# Fitting a nanobody to a bacterial ChrR-like cupin

This site on a bacterial ChrR-like cupin domain-containing protein posed a problem of mixed chemistry. Aromatic and aliphatic side chains lay among charged groups and exposed backbone, so a binder had to cover greasy surface without stranding polar atoms away from water.

Target sequence: MPGQIFINTIEQPWVDLTQFPGTQFLPLAEPVPQGSIHRLKMSAGTTIPVHIHLCDEYVYILAGVVETGGITSSVGTFWFTPANTRQGPHKAITDVELLTIRLGAMGTFEFDSDL

Starting nanobody: QVQLQESGGGLVQAGGSLRLSCAASERNDSIKIVGWFRQGPGKEREFAAAIFWYEDGTYYADSVKGRFTISRDNDKNTVYLQMNSLKPDDTAVYYCAAKEGTFGFRIDDPDEVDYWGQGTQVTVSS

Predicted complex (target, then binder):
């Protein structure tokens, strides 16, 4: 019975990410154990700290302007982060929406407490 | 097979607090969401709160938002529901629930739950 799976996400609820105030995600798929394909919203001013995933990650900007690692990017930008690569911080300049494909566990985050 | 064991229910006065626990018999990498549903007298089972295990994401029913807090302890394979400012309308059997995967589901739909606990009674007196 497996076949194509269609998801209309318009009515699905957004989920708050407790570790990153100001962010929400909408899960779409889990392509590998502990991995995720999801849409991510960041309210303007939100920051996701520097982090390392133990896996490849692919991101496409669906809306807004985000600064990542000091580089400002806007809608239509795609980036690829190879496994074990330090990335971020990601700072939402406007309200931002991303499509994220992470092929494994989230890894480690460097939370900045007044550096 | 994952088994869910609830604890912490009981009788409490309105305005009081209770903390429910749900211990999983083992960590199963396929389980992505753990949460709580409740069934009040004469009512259908309804969603209360859920946490995404790996992302630590949370979602609450409107009726409990701001009063209930869901959290997890990885070392104990346990999910907690802290219930504050309890009202008589919160009286229900509270069921721990777990779900494998997240494809095409409504987080608040009991038909999407893969594993249920046995339930624990919470009674809020006026």
């Amino acid at each position: 019975m497996p076949g194509q799976i269609f998801i209309n996400t318009i009515e699905q609820p957004w989920v708050d990410l407790t570790q990153f105030p100001g962010t929400q995600f909408l899960p779409l798929a889990e392509p590998v154990p502990q991995g995720s394909i999801h849409r991510l919203k960041m309210s303007a001013g939100t920051t996701i700290p520097v982090h390392i995933h133990l896996c490849d990650e692919y991101v496409y900007i669906l809306a807004g302007v985000v600064e990542t690692g000091g580089i400002t990017s806007s809608v239509g930008t795609f980036w690829f982060t190879p496994a074990n690569t330090r990335q971020g911080p990601h700072k939402a300049i406007t309200d931002v929406e991303l499509l994220t494909i992470r092929l494994g566990a989230m890894g480690t985050f460097e939370f900045d407490s007044d550096l | 097979q994952v088994q869910l064991q609830e604890s912490g229910g009981g009788l409490v006065q309105a305005g009081g607090s209770l903390r429910l626990s749900c211990a999983a018999s083992e960590r199963n990498d396929s389980i992505k969401i753990v949460g709580w549903f409740r069934q009040g007298p004469g009512k259908e089972r309804e969603f209360a709160a859920a946490i995404f295990w790996y992302e630590d994401g949370t979602y609450y029913a409107d009726s409990v938002k701001g009063r209930f807090t869901i959290s997890r302890d990885n070392d104990k394979n346990t999910v907690y529901l802290q219930m504050n400012s309890l009202k008589p309308d919160d009286t229900a059997v509270y069921y721990c629930a777990a779900k494998e995967g997240t494809f095409g589901f409504r987080i608040d739909d009991p038909d999407e739950v893969d594993y249920w606990g046995q339930g624990t009674q919470v009674t809020v007196s006026s």

All structures and binding effects described here were computed, and none was measured. Numbering runs sequentially along each chain, without an antibody scheme. Each round made changes to the best binder so far, called the parent.

## CDR2 beside the target's arginine

Round 1 tried E55Y. In CDR2, E55 lay against target F25 and M106 and formed a salt bridge with target R102. The substitution was predicted to be neutral for affinity. Tyrosine kept only the M106 contact, suggesting that the salt bridge was dispensable.

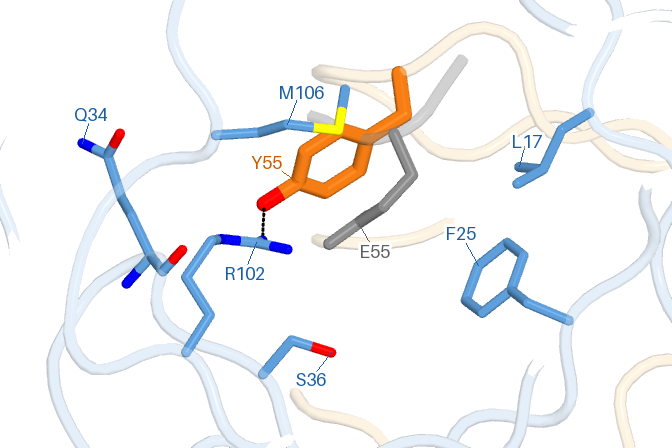
E55Y, with the old side chain gray, the new one orange and target residues blue, including F25, R102 and M106. In every panel, a dashed line is a polar contact in that particular model; a bond that most other predictions lack is treated as absent in the text.

Round 2 replaced the same salt-bridging glutamate through E55L. According to the prediction, this made the binder no better or worse at holding the target. Leucine touched target F25 and M106, and its hydrophobic contact may have offset the lost charge pair.

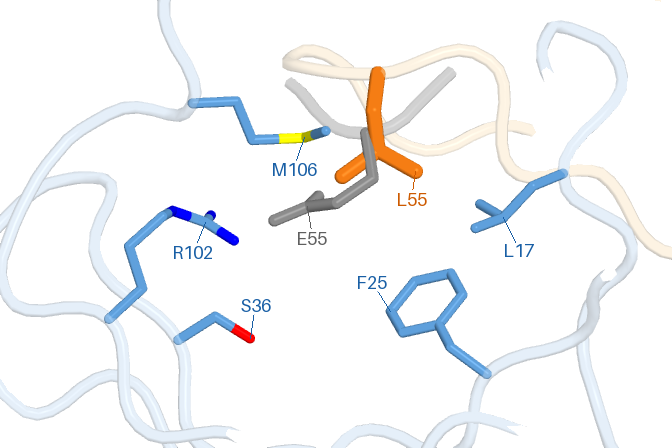
E55L beside target F25, R102 and M106.

Round 3 tried E55Q, keeping the glutamate's shape without its charge. The variant was expected to bind about as well as the parent. Glutamine retained only target F25. Perhaps the salt bridge barely repaid the cost of stripping water from its charges. E55 stayed in the parent.

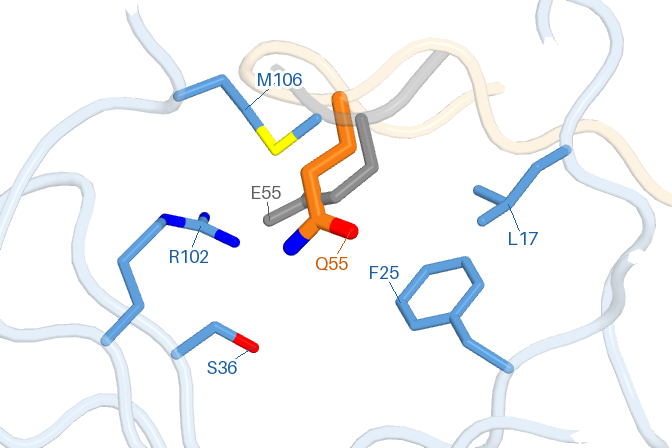
E55Q near target L17, F25 and R102.

## CDR3 and the target's N-terminal segment

Round 4 made F103Y, at a ring that rested on target A29. With this change, predicted binding came out stronger than for the parent. Tyrosine kept A29 and also reached target I5, so its extra length plausibly helped it span the two. F103Y was carried forward.

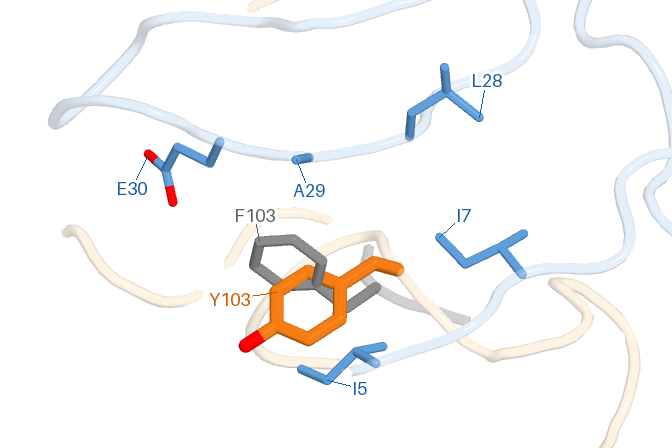
F103Y among target I5, I7, A29 and E30.

## CDR1 and the backbone edge of CDR2

Round 5 tried N28T in CDR1, where the asparagine had no consistent contact with the target. If the change was applied, binding was predicted to go down. Threonine made no lasting contact either, so the interface did not explain the loss.

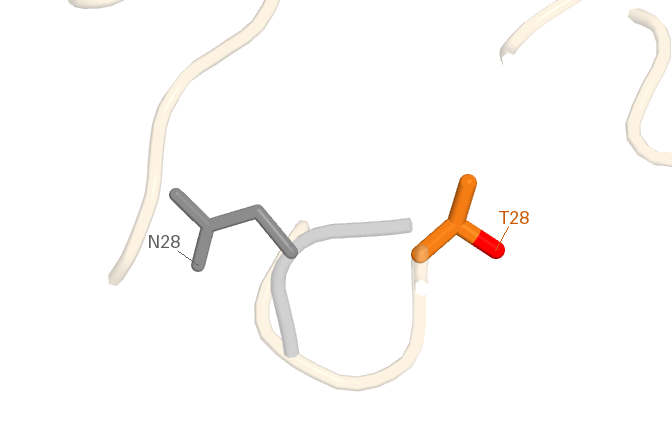
N28T, with no target residue near enough to be drawn.

Round 6 made T58A. Binder T58 leaned on target T18 and shared a backbone hydrogen bond with target D16. The model rated the change a likely setback. Alanine preserved the hydrogen bond but lost T18, while binder Y103 gained a bond to the backbone of target E30. The threonine side chain probably contributed packing, and its branching may have favored an extended backbone.

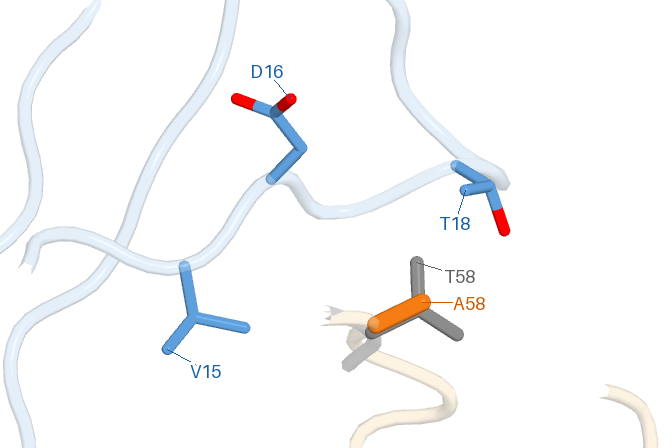
T58A beside target V15, D16 and T18.

## CDR2 and CDR3 across the hydrophobic strand

Round 7 combined F52L+Y103D. Binder F52 covered target V15, F25 and P27, while Y103 spanned target I5 and A29. The substitutions reduced predicted affinity. L52 kept the same neighbors. D103 held A29 and hydrogen-bonded to the backbone of target E30, but lost I5. Removing either ring, or putting a charge beside nonpolar surface, could have been responsible.

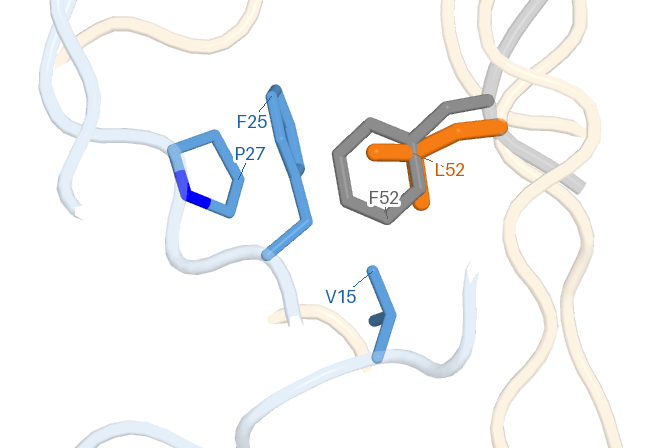
F52L against target V15, F25 and P27.

Round 8 tried F105Y, at a residue whose backbone hydrogen-bonded to target Q12. According to the prediction, the binder held the target no better or worse. Y105 only grazed Q12, while binder G104 gained a backbone hydrogen bond with target L28, possibly an even trade. The parent kept F105.

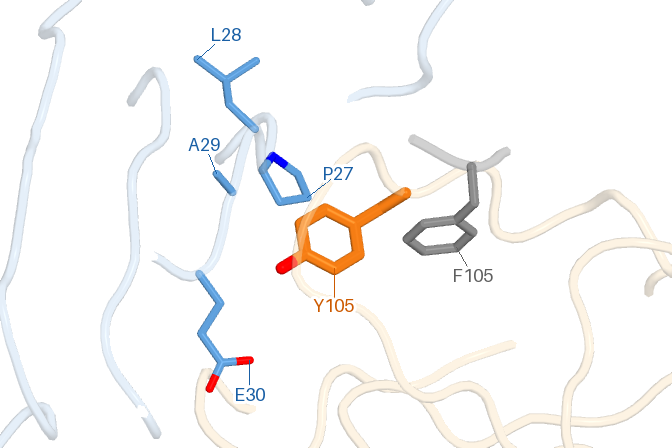
F105Y near target P27, L28, A29 and E30, with the old binder laid onto the new pose.

Round 9 paired G57D+Y103F. Binder G57 skimmed target V15, D16 and L17, and Y103 lay on target I5 and A29. The variant was expected to bind far less tightly than the parent. It could not be placed reliably on the target, so its contacts were unknown. Y103F undid the gain of round 4, and aspartate may have added crowding or repulsion near target D16, although G57D was never tested alone.

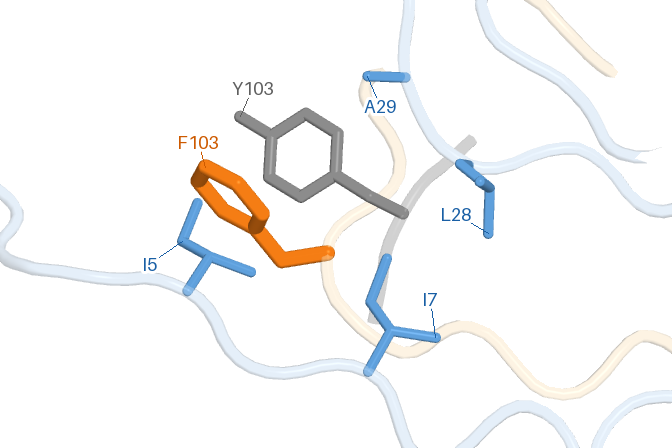
Y103F near target I5, I7, L28 and A29, with the variant laid onto the parent's pose.

Round 10 combined F52Y+E55L. Binder F52 sat on target V15, F25 and P27, while E55 touched target F25 and paired with R102. With both changes, computed binding came out far stronger than for the parent.

Y52 kept the same partners, while L55 settled against target L17, F20 and M106. Binder Y54 left target Q34 for L17, F25 and H38. Binder K32 stopped packing on target E30, and F105 lost its bond to target Q12. Fuller coverage of the hydrophobic patch by CDR2 probably outweighed those losses. E55L alone had been neutral in the starting design, but F52Y was never isolated, so the gain belonged to the pair. Both were carried forward.

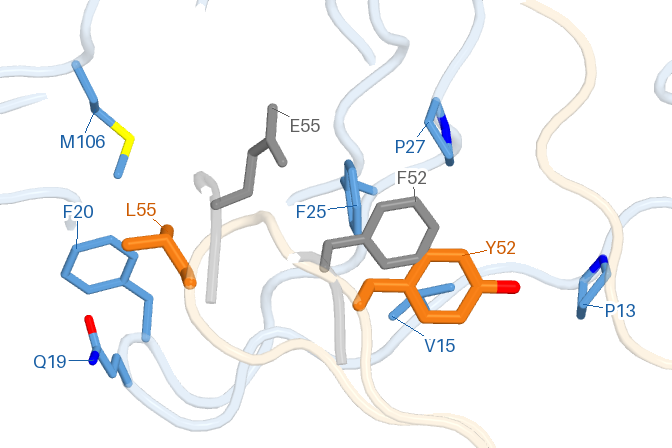
F52Y+E55L among target V15, F20, F25, P27 and M106.

## CDR3 and its charged flank

Round 11 tried Y103H, at the tyrosine spanning target I5 and A29. If histidine took its place, binding was predicted to fall steeply. H103 merely brushed target I5, L28, A29 and E30. Target E30 also lost its salt bridge to binder K32 and its backbone bond to binder T102, despite some new packing elsewhere. The smaller, more polar ring apparently failed to seat the loop as well.

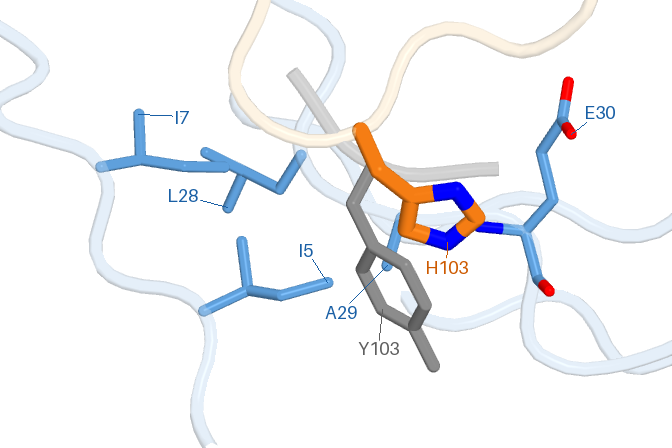
Y103H among target I5, L28, A29 and E30.

Round 12 replaced the same tyrosine through Y103L. This was likely a setback, going by the model. Leucine met target I7 instead of I5 and A29, and the same bonds to target E30 disappeared. Its greasiness may explain why it cost less than histidine, but it seemed to lack tyrosine's reach.

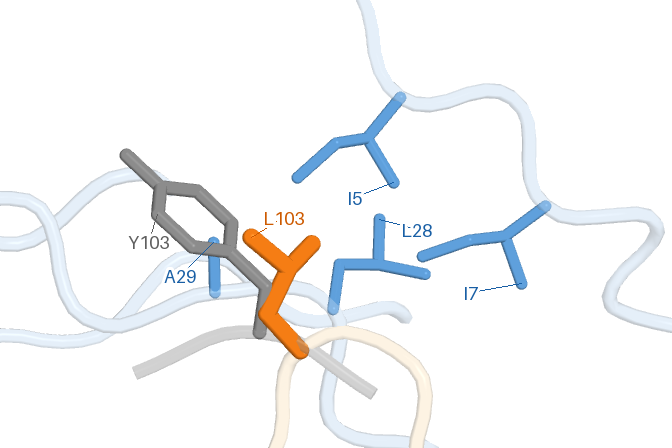
Y103L beside target I5, I7 and A29.

Round 13 made E112Y, at a CDR3 residue with no persistent target contact. The substitution greatly reduced predicted affinity. Y112 also stayed off the target, yet binder T102 lost its backbone bond to target E30, and binder F105 left target P27 and L28. The glutamate may have supported the loop's shape, although direct contacts offered no explanation.

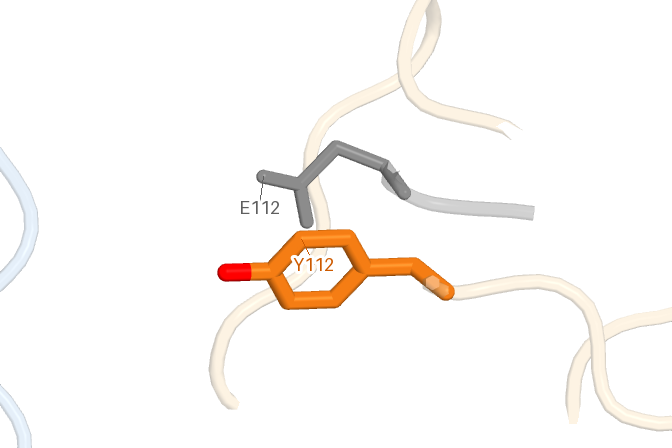
E112Y, with no target residue close enough to show.

Round 14 joined G104N+R106Y. Binder G104 lightly touched target I7 and L28, and R106 formed a salt bridge with target E11. According to the prediction, the pair made the binder far worse at holding the target. N104 found no stable partner, while Y106 lay on target Q12, P13 and P27 and bonded to the P13 backbone. The pose shifted, taking binder Y54 off target L17, F25 and H38. Losing glycine's flexibility, the salt bridge or both could have caused this.

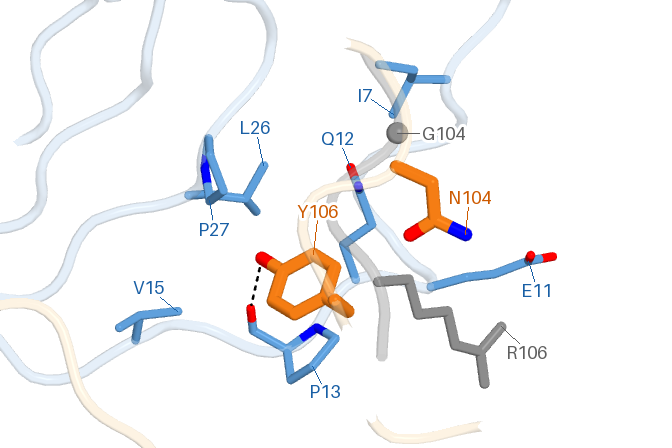
G104N+R106Y near target I7, E11, Q12, P13 and P27.

## The aromatic face of CDR2

Round 15 tried Y52F+R106M. Binder Y52 covered target V15, F25 and P27, and R106 paired with target E11. The variant was expected to bind much less tightly than the parent. F52 kept those neighbors, but M106 scarcely reached target E11 and Q12. Binder T102 lost its backbone bond to target E30, and F105 slipped off target L28 and A29. The missing hydroxyl and the missing charge were both plausible causes.

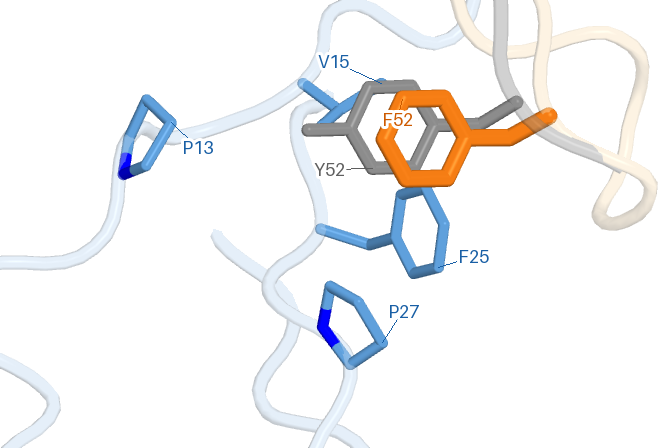
Y52F against target P13, V15, F25 and P27.

Round 16 made Y52W alone, over the same target residues. With tryptophan, modelled binding came out far weaker than for the parent. W52 still touched target V15, F25 and P27, but binder Y54 lost target L17, F25 and H38, and new hydrogen bonds elsewhere did not compensate. The bulkier ring probably disturbed the seating of CDR2.

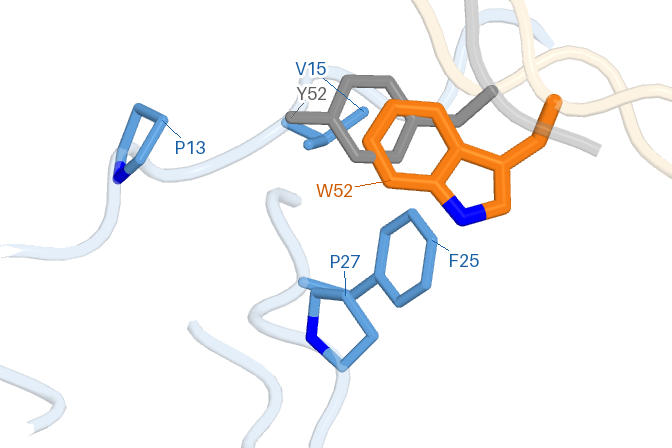
Y52W against target V15, F25 and P27.

Round 17 combined Y54F+Y59R. Binder Y54 nestled among target L17, F25, H38 and M106, and Y59 rested on target P13. If both changes were applied, binding was predicted to stay flat. Each new residue kept its predecessor's partners, suggesting that the ring sufficed at 54 and that arginine could also lie against the proline. The parent was retained.

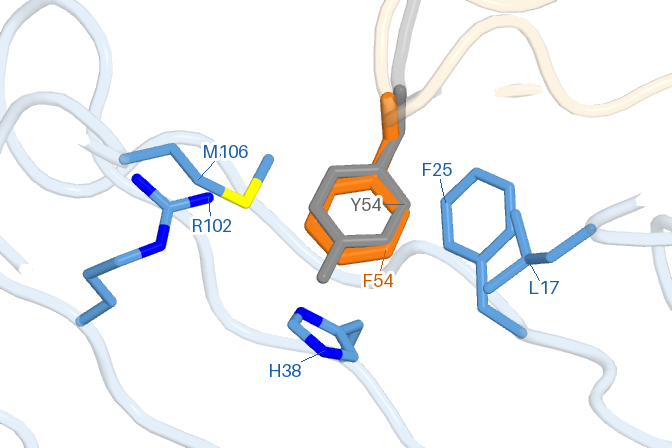
Y54F among target L17, F25, H38 and M106.

## The whole interface

The best design carried F52Y+E55L+F103Y. It was predicted to bind far better than the starting nanobody, and its interface was modelled with confidence.

Final sequence: QVQLQESGGGLVQAGGSLRLSCAASERNDSIKIVGWFRQGPGKEREFAAAIYWYLDGTYYADSVKGRFTISRDNDKNTVYLQMNSLKPDDTAVYYCAAKEGTYGFRIDDPDEVDYWGQGTQVTVSS

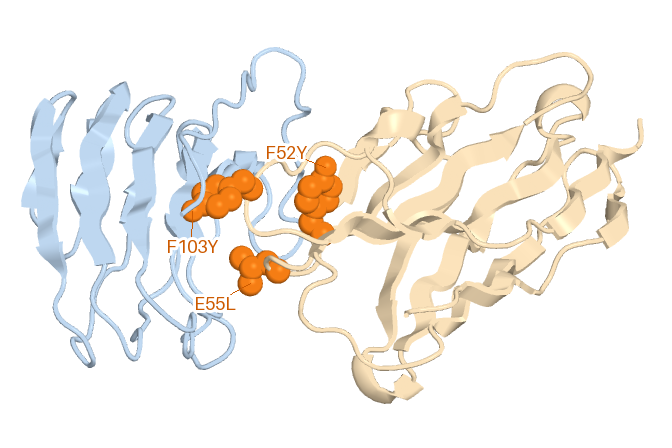
The final complex, with the target pale blue, the binder pale orange and the side chains of F52Y+E55L+F103Y as orange spheres.

The predictions favored a binder with a closely fitted hydrophobic face. In CDR2, that meant tyrosine at 52 over target V15, F25 and P27, together with leucine at 55 against target L17, F20 and M106. Tyrosine or phenylalanine served at 54, and threonine beat alanine at 58 beside target D16. In CDR3, tyrosine was the best residue tried at 103, spanning target I5 and A29, while binder F105 covered target P27 to A29.

Polar contacts framed this face: binder K32 and the T102 backbone held target E30, and binder R106 paired with target E11, although their separate worth was not tested. A salt bridge to target R102 appeared unnecessary.

The predictions argued against tryptophan at binder position 52 and smaller side chains at 103. Replacing binder G57, G104 or R106 also looked risky, though that evidence came only from paired changes. Even binder N28 and E112, which made no steady contact with the target, were better kept than changed in the ways tried.